The target is a ferredoxin from the Patescibacteria group: MAKSKVITGETVELKIEIDQETCIGCGTCSVIAPDSFELDKNFKSCLKSPIKDNKKTILEAAQSCAVDAIKVIDNRSGKQLWPES

Our starting binder is a nanobody: QVQLVQSGGGLVQAGGSLRLSCAASVRVSSLLVMGWYRQAPGKQRELVADIFSTGRLIYADSGKGRFTISRDNAKNTVYLQMNRLKPEDTAVYYCHARRRKSYGGSAWGQGTQVTVSS

Backbone model:
């Protein structure tokens, strides 16, 4: 049974979840939102502390993830912004 | 689903240029983002460049200043112009596309080998 690794983090506006098992290590998120995402030592997407990119940039990083490993949720409403449900 | 057909690639000497093409089975204007990735033996597939439906361009550091992504909406095709190629650019290059809605997901092209000899 494969172990699931989910990284979570928040800004005032957003809750962000990264499924590291799904992540392929392509670096897309860290290129688009370099003040929020980085690759860890296993070449998997993870979150910086603090997360400094704005909402639009974080959403673009999630949207360009080729494998949909990044979920973005509006922190106030609880509505999932990406992937669209 | 979206189908992506790649062309271009091959063997080139260091300092040379190649142009990669990726034709989509749907209007490229309906796609949220298209881009190019590459994978060298034993390495992870990594971003090279993205172009968003808005026209925003994203380049990874490895090819910045040497590679140019562009889109031709009339031909439903995205290109990667690669100049001043280096041996470390040797990899299989993949086209990727994603729809605006998550249903239907994303698609990868078949891959094309780029080999840069020293």
């Amino acid at each position: 049974m494969a172990k699931s690794k989910v990284i979570t983090g928040e800004t005032v506006e957003l809750k962000i979840e990264i499924d590291q098992e799904t992540c392929i290590g392509c670096g897309t998120c860290s290129v688009i939102a370099p003040d929020s995402f980085e690759l860890d030592k296993n070449f998997k997407s993870c979150l910086k502390s603090p997360i400094k990119d704005n909402k639009k940039t974080i959403l673009e990083a999630a949207q360009s993830c080729a494998v949909d490993a990044i979920k973005v949720i509006d922190n106030r409403s609880g509505k999932q912004l990406w992937p669209e449900s | 689903q979206v189908q992506l057909v790649q062309s271009g690639g091959g063997l080139v000497q260091a300092g040379g240029s190649l142009r990669l093409s990726c034709a989509a089975s749907v209007r490229v204007s309906s796609l949220l983002v298209m881009g190019w990735y590459r994978q060298a033996p034993g390495k992870q597939r990594e971003l090279v460049a993205d172009i968003f439906s808005t026209g925003r361009l994203i380049y990874a550091d490895s090819g910045k200043g040497r590679f140019t992504i562009s889109r031709d909406n009339a031909k439903n095709t995205v290109y990667l112009q690669m100049n001043r190629l280096k041996p470390e650019d040797t990899a299989v290059y993949y086209c990727h596309a994603r729809r605006r809605k998550s249903y239907g997901g994303s698609a990868w092209g078949q891959g094309t080998q780029v080999t840069v000899s020293s």

The site takes in the target's helical residues Thr28, Val31, Ile32, Glu60, Gln63 and Ser64, along with loops around Cys26, Ala66, Asp68 and Trp82. The nanobody meets it with all three CDR loops and with framework residues Tyr37, Leu47 and Trp108. Numbering runs sequentially along each chain, without an antibody scheme. Every structure and binding outcome here comes from computation, and none from experiment.

The L32Y+I58L+R99L variant is one to drop: it is predicted to bind far worse. Beforehand, binder Leu32 rests against target Gln63, binder Ile58 against target Ile32, and binder Arg99 grazes target Trp82. Afterwards the binder cannot be placed reliably, and we cannot single out a cause.

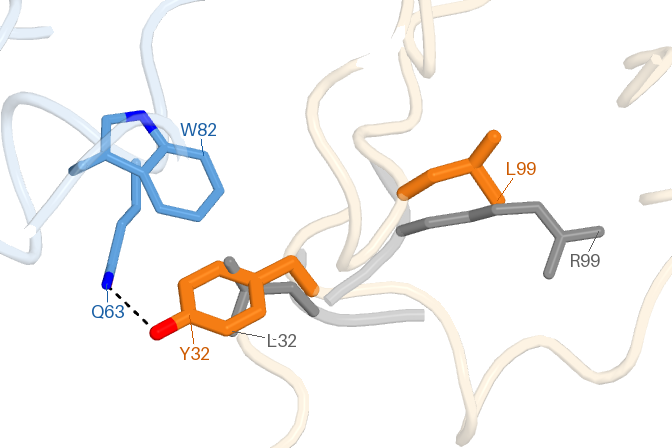
L32Y and R99L beside target Gln63 and Trp82, with old side chains gray, new ones orange and target residues blue. In every panel, a dashed line is a polar contact in that particular model; the text follows the consensus of the predictions, so the two can differ.

The model's verdict on R56L+R98H+R100I is severely impaired binding. Binder Arg56 and Arg98 start out in salt bridges with target Glu60 and Asp68 respectively, while the variant has no dependable pose. Stripping positive charge from opposite these acids is a plausible cause.

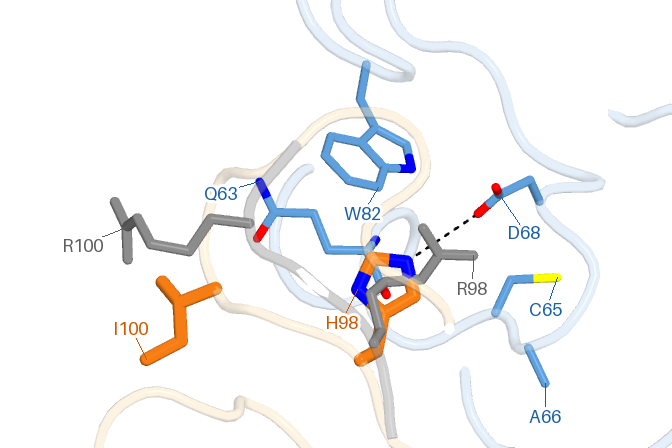
R98H and R100I with target Gln63, Cys65, Ala66, Asp68 and Trp82.

The L32P variant is predicted to be a much weaker binder than the best design so far, still our starting sequence. Replacing the leucine that lies against target Gln63 is enough to leave the pose uncertain. Proline restricts the backbone and lacks an amide hydrogen, so it may also distort CDR1.

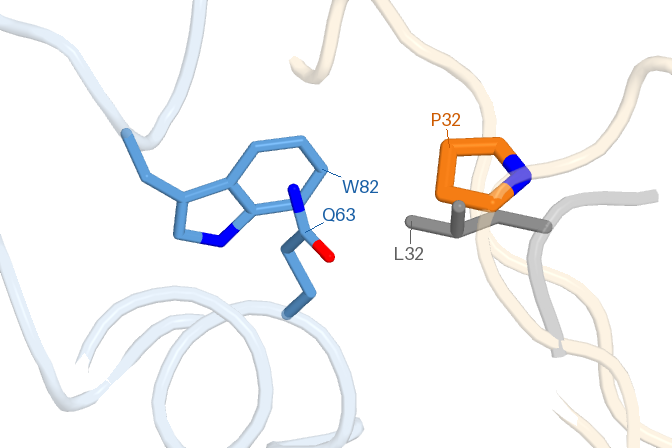
L32P beside target Gln63 and Trp82.

Once R99G is in the sequence, predicted affinity is higher, and we carry it forward. Arginine only skims target Trp82, and glycine only skims target Glu84. Binder Lys101 gains a backbone hydrogen bond to that glutamate as binder Ser102 loses its own, and packing against target Gln63 and Glu60 is lost. Glycine may let CDR3 settle differently, but these contacts don't clearly explain the gain.

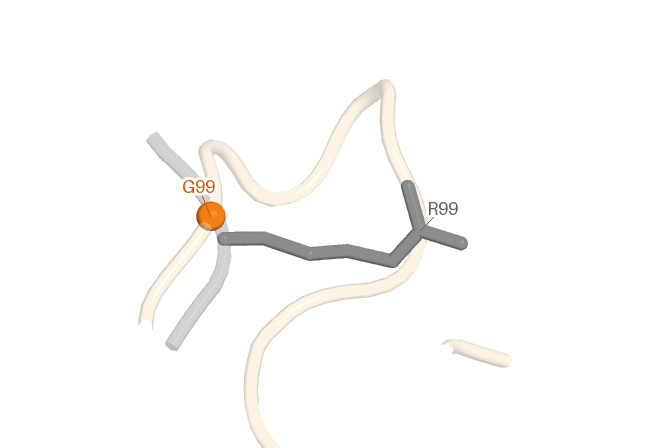
R99G, with no target residue close enough to draw.

The F52M+R98K+K101R variant is a keeper, predicted to bind better. Binder Met52 stays against target Glu60 but leaves target Ile32. Binder Lys98 preserves the salt bridge to target Asp68 and the hydrogen bonds to the target backbone at Gln63 and Cys65, while binder Arg101 largely lets go of target Glu84. Elsewhere, binder Ser106 gains a hydrogen bond to the backbone of target Ala66. All three changes go forward.

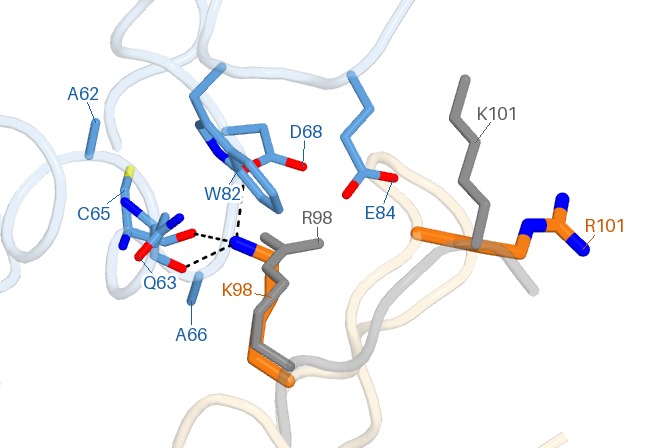
R98K and K101R with target Gln63, Cys65, Asp68, Trp82 and Glu84.

For L32A+H96F+S102D, the model reports greatly impaired binding. Going in, binder Leu32 leans on target Trp82 and binder His96 on target Ala66; coming out, no trustworthy pose remains. A smaller side chain, a ring without polar atoms and an added acid could each contribute.

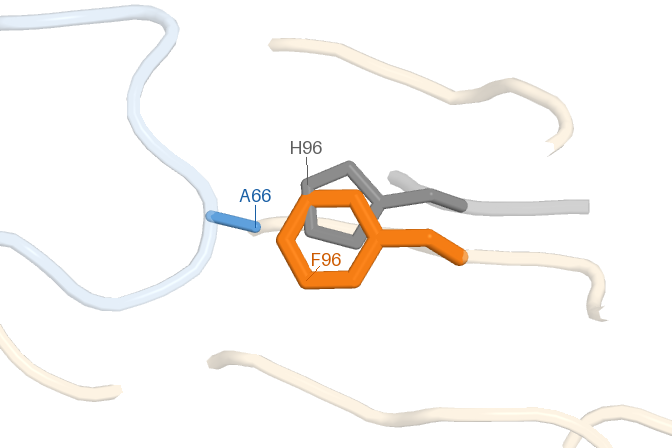
H96F beside target Ala66.

The K98R variant is a weaker predicted binder than the best design so far. Arginine makes the same polar contacts as lysine and adds packing against target Trp82, but binder Ser106 loses its hydrogen bond to target Ala66. This reversal isolates lysine as the better choice here, perhaps because its smaller tip crowds the loop less.

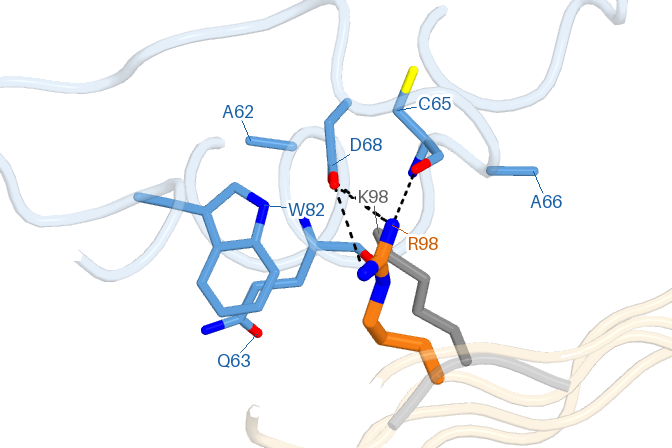
K98R with target Gln63, Cys65, Ala66, Asp68 and Trp82.

With Y103F in place, expected affinity is about the same. Neither ring makes lasting contact with the target, so the hydroxyl seems to matter little. We keep tyrosine.

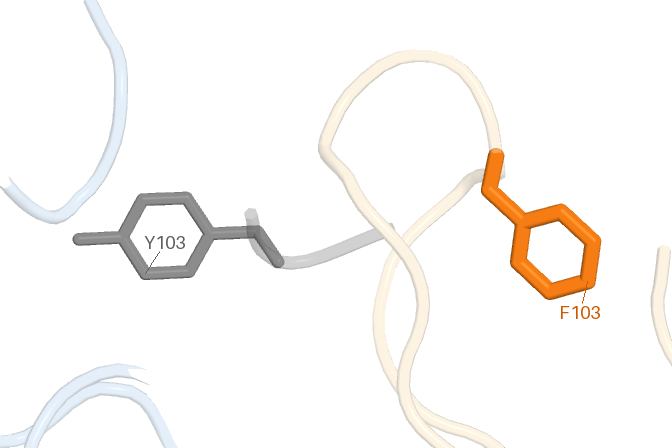
Y103F, with the old binder laid onto the new pose and no target residue near enough to draw.

The V33H+D50Q+M52F variant is one to keep, with better predicted binding. Where valine simply rests against target Ser64, binder His33 also hydrogen-bonds to the target backbone at Gln63 and Ser64. Binder Gln50 bonds to the backbone of that same serine, which the shorter aspartate hardly reaches, and binder Phe52 sits against it too.

Further off, binder His96 gains a hydrogen bond to the backbone of target Ala66 and binder Trp108 reaches target Ile24, although binder Tyr37 and Lys98 give up hydrogen bonds. Neutral hydrogen-bond donors probably suit the exposed backbone here, but the credit belongs to the set, which goes forward whole.

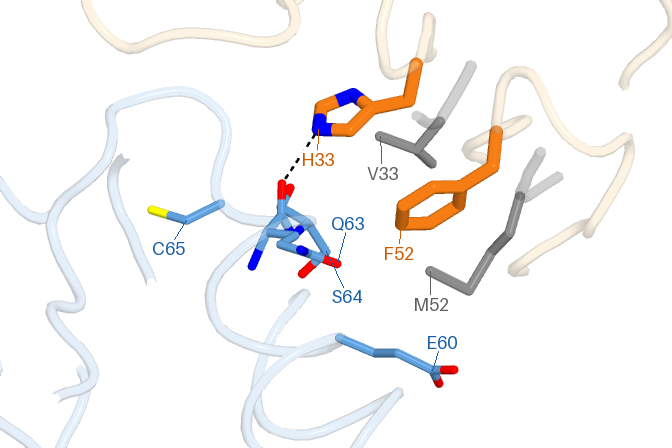
V33H and M52F with target Glu60, Gln63, Ser64 and Cys65.

The model returns sharply impaired binding for H96Y. Tyrosine still lies against target Ala66 but loses histidine's hydrogen bond to it, and binder Gln44 and Trp108 both lose hold of target Ile24. The larger ring may shift the framework, at a cost that new contacts from binder Lys98 and Arg100 don't repay.

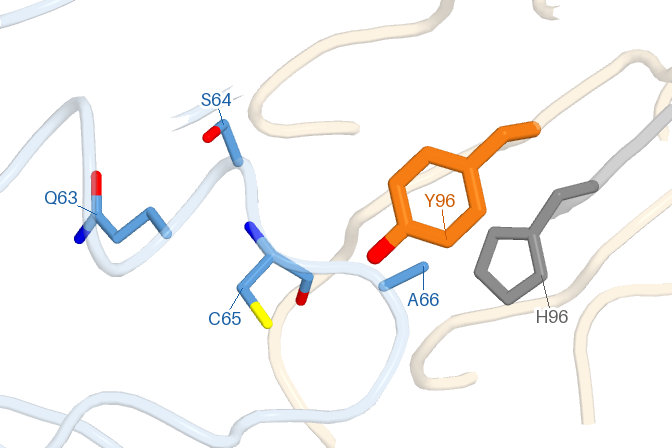
H96Y with target Gln63, Ser64, Cys65 and Ala66.

The R100Y variant is about level with the best design so far in predicted binding. Either side chain merely brushes target Trp82 and Glu84, which suggests a peripheral position. Arginine stays.

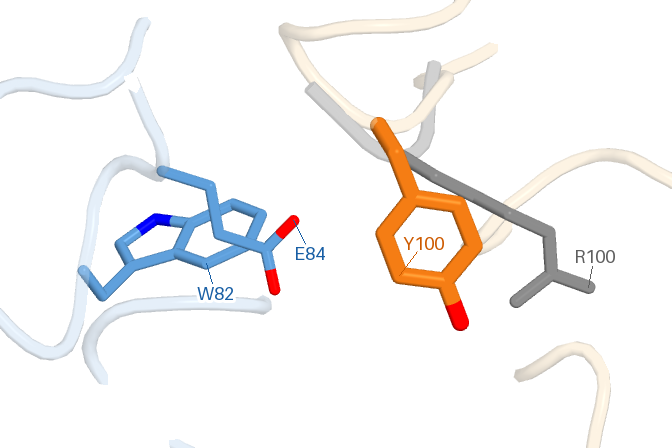
R100Y beside target Trp82 and Glu84.

Once H96M+R101N+S102I is in, computed affinity is far lower. Binder Met96 touches target Ala66 without histidine's hydrogen bond, and binder Ile102 loses serine's bond to the backbone of target Glu84. Binder position 101 remains marginal. Given the tyrosine result, losing the binder's His96 is the leading suspect.

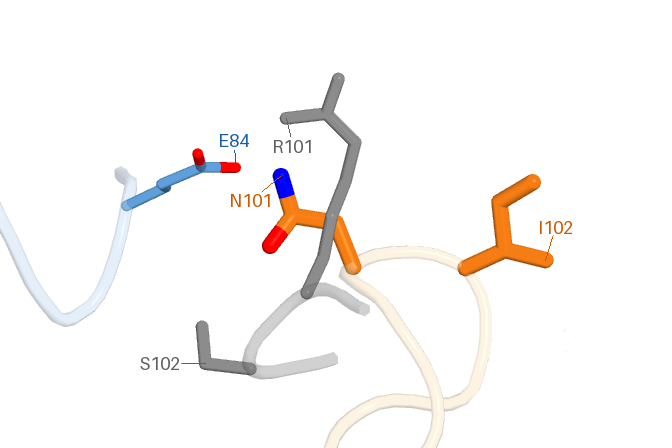
S102I and R101N near target Glu84, with the old binder laid onto the new pose.

The F52Y+I58L+R100L variant is dropped, as it is predicted to bind much worse. Binder Tyr52 now hydrogen-bonds to target Ser64, while binder His33 loses its bond to that serine's backbone. Binder Leu58 still covers target Val31 and Ile32, and binder Leu100 makes no lasting contact. The new hydroxyl may disturb a better arrangement, though that change is not isolated.

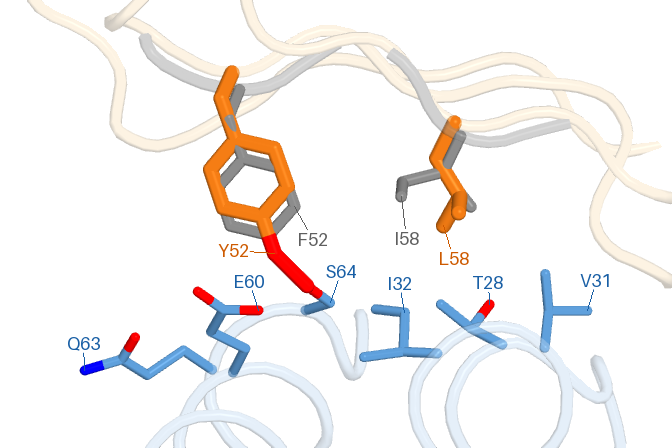
F52Y and I58L with target Val31, Ile32, Glu60 and Ser64.

For V28I+G99R+S102G, modelled binding is essentially unaltered, and we keep none of it. Binder positions 28 and 99 stay out of steady contact. Binder Gly102 loses the hydrogen bond to target Glu84, while binder Ser106 gains one to target Ala66. Notice that arginine returns to position 99 without a net penalty, so glycine's earlier advantage may depend on context.

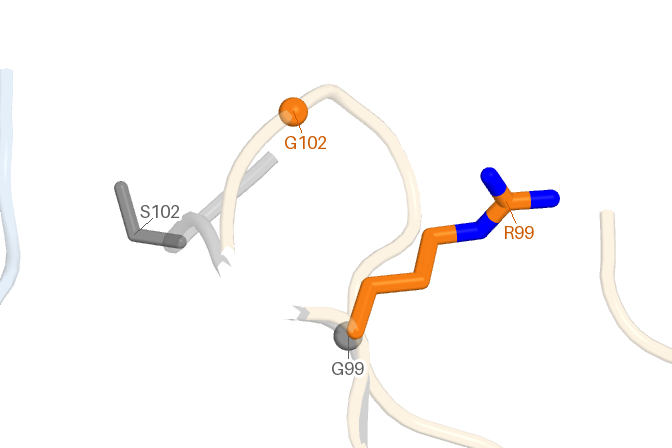
S102G and G99R, with the old binder laid onto the new pose and no target residue within drawing range.

The F52N+S102K+Y103S variant is predicted to bind much like the best design so far, which stands. Binder Asn52 leaves target Ser64, but binder Gln50 gains a hydrogen bond there, possibly compensating. Binder Lys102 loses serine's bond to target Glu84, and binder Ser103 has no steady partner.

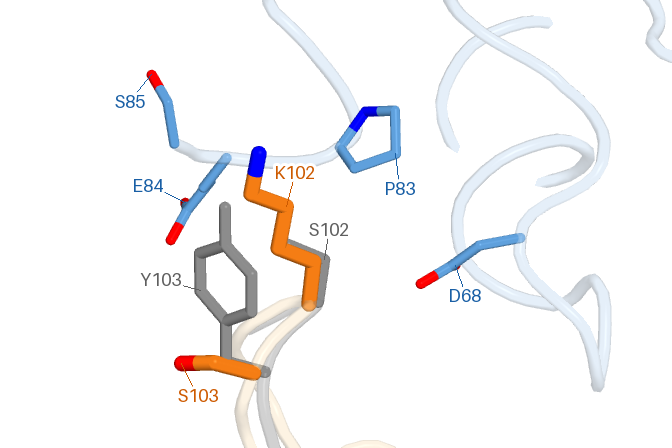
S102K and Y103S with target Asp68, Pro83, Glu84 and Ser85.

With I58V+K98E+S102K in the sequence, expected affinity is much lower. The binder's Lys98, which pairs with target Asp68, becomes an acid, and the side chain covering target Val31 and Ile32 shrinks. No reliable pose emerges, so charge repulsion is a likely explanation that we cannot check against contacts.

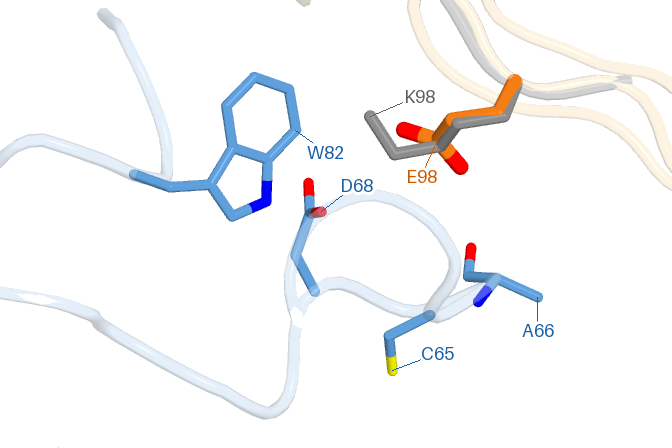
K98E with target Cys65, Ala66, Asp68 and Trp82, the variant laid onto the earlier design's pose.

The H33F+Q50D+S102G variant is one to discard, with far worse predicted binding. It removes the binder side chains that hydrogen-bond to the target backbone at Gln63 and Ser64, and the binder's placement becomes uncertain. Since S102G is tolerated in another combination, suspicion falls on the other two changes.

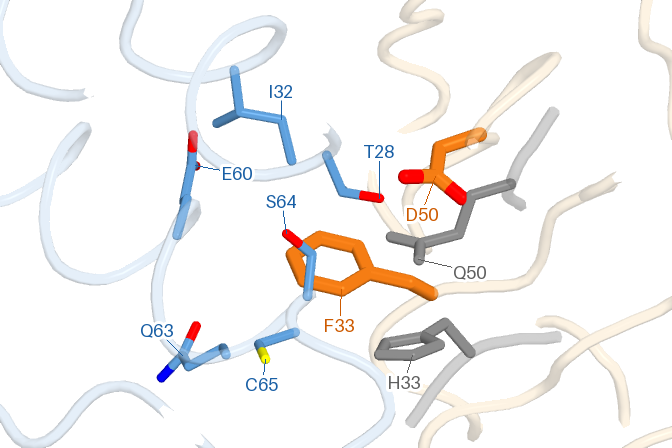
H33F and Q50D with target Thr28, Gln63, Ser64 and Cys65.

The model's reading of Q50D+K98R+R101Y is heavily impaired binding. Binder Asp50 scarcely reaches target Ser64, binder His33 loses its bond there, and the framework loses contact with target Ile24. Binder Arg98 keeps the salt bridge to target Asp68, and binder Tyr101 stays marginal. Losing glutamine probably compounds the cost of arginine we saw earlier.

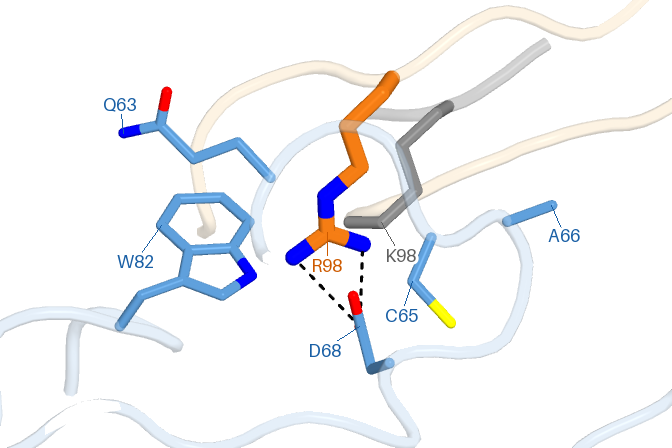
K98R among target Gln63, Cys65, Ala66, Asp68 and Trp82.

The R56L+Y59M+S102Y variant is predicted to be far weaker than the best design so far. Binder Leu56 loses both the salt bridge and the packing with target Glu60. Binder position 59 only grazes target Val31 either way, and binder Tyr102 gives up a bond to target Glu84 that other variants manage without. The lost arginine is therefore the likeliest cause.

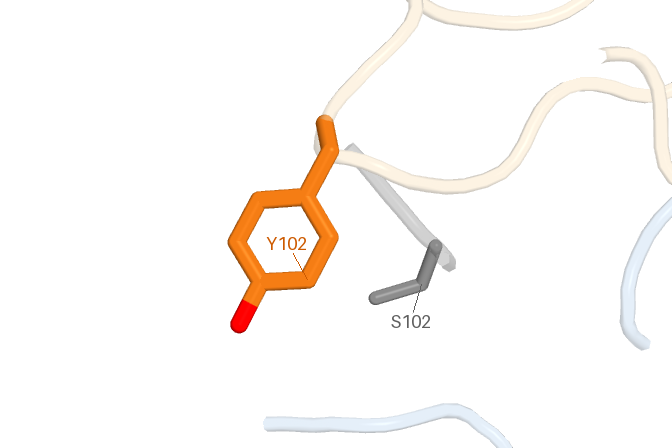
S102Y, with the old binder laid onto the new pose and no target residue close enough to show.

The best design overall is thus V33H+D50Q+R98K+R99G+K101R, with position 52 back at its original phenylalanine. It has a confidently modelled interface and is predicted to bind far better than the start.

Here is its sequence: QVQLVQSGGGLVQAGGSLRLSCAASVRVSSLLHMGWYRQAPGKQRELVAQIFSTGRLIYADSGKGRFTISRDNAKNTVYLQMNRLKPEDTAVYYCHAKGRRSYGGSAWGQGTQVTVSS

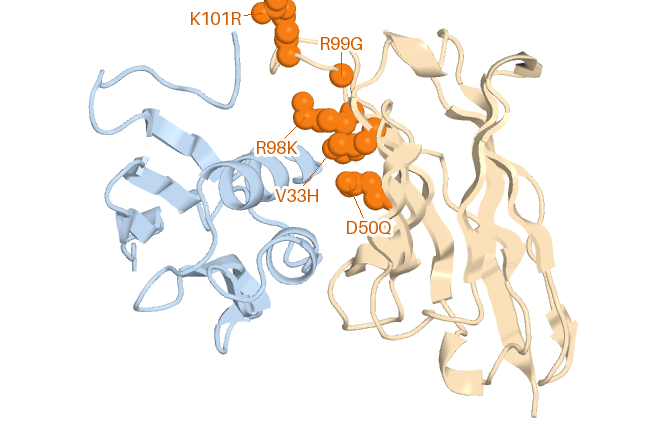
The whole final complex, with the target pale blue, the binder pale orange and side chains that differ from the start as orange spheres.

So what does this target want? The predictions favor side chains that hydrogen-bond to its backbone from Gln63 to Ala66, supplied by the binder's His33, Gln50 and His96. They favor positive charge on either side, with binder Arg56 facing target Glu60, and lysine in preference to arginine at binder position 98, facing target Asp68. Hydrophobic contacts surround these: binder Leu32 against target Gln63 and Trp82, and binder Ile58 against target Val31 and Ile32. The binder's framework residues Tyr37, Gln44, Leu47 and Trp108, never varied here, hold the target loop around Ile24 and Cys26.

Binder positions 100, 102 and 103 appear more forgiving, and position 52 accepts asparagine in one combination. The predictions argue against proline at binder position 32 and against replacing the binder's His96. On the evidence of combined changes, they also disfavor acids at binder positions 50 and 98, and nonpolar replacements for the binder's His33 and Arg56.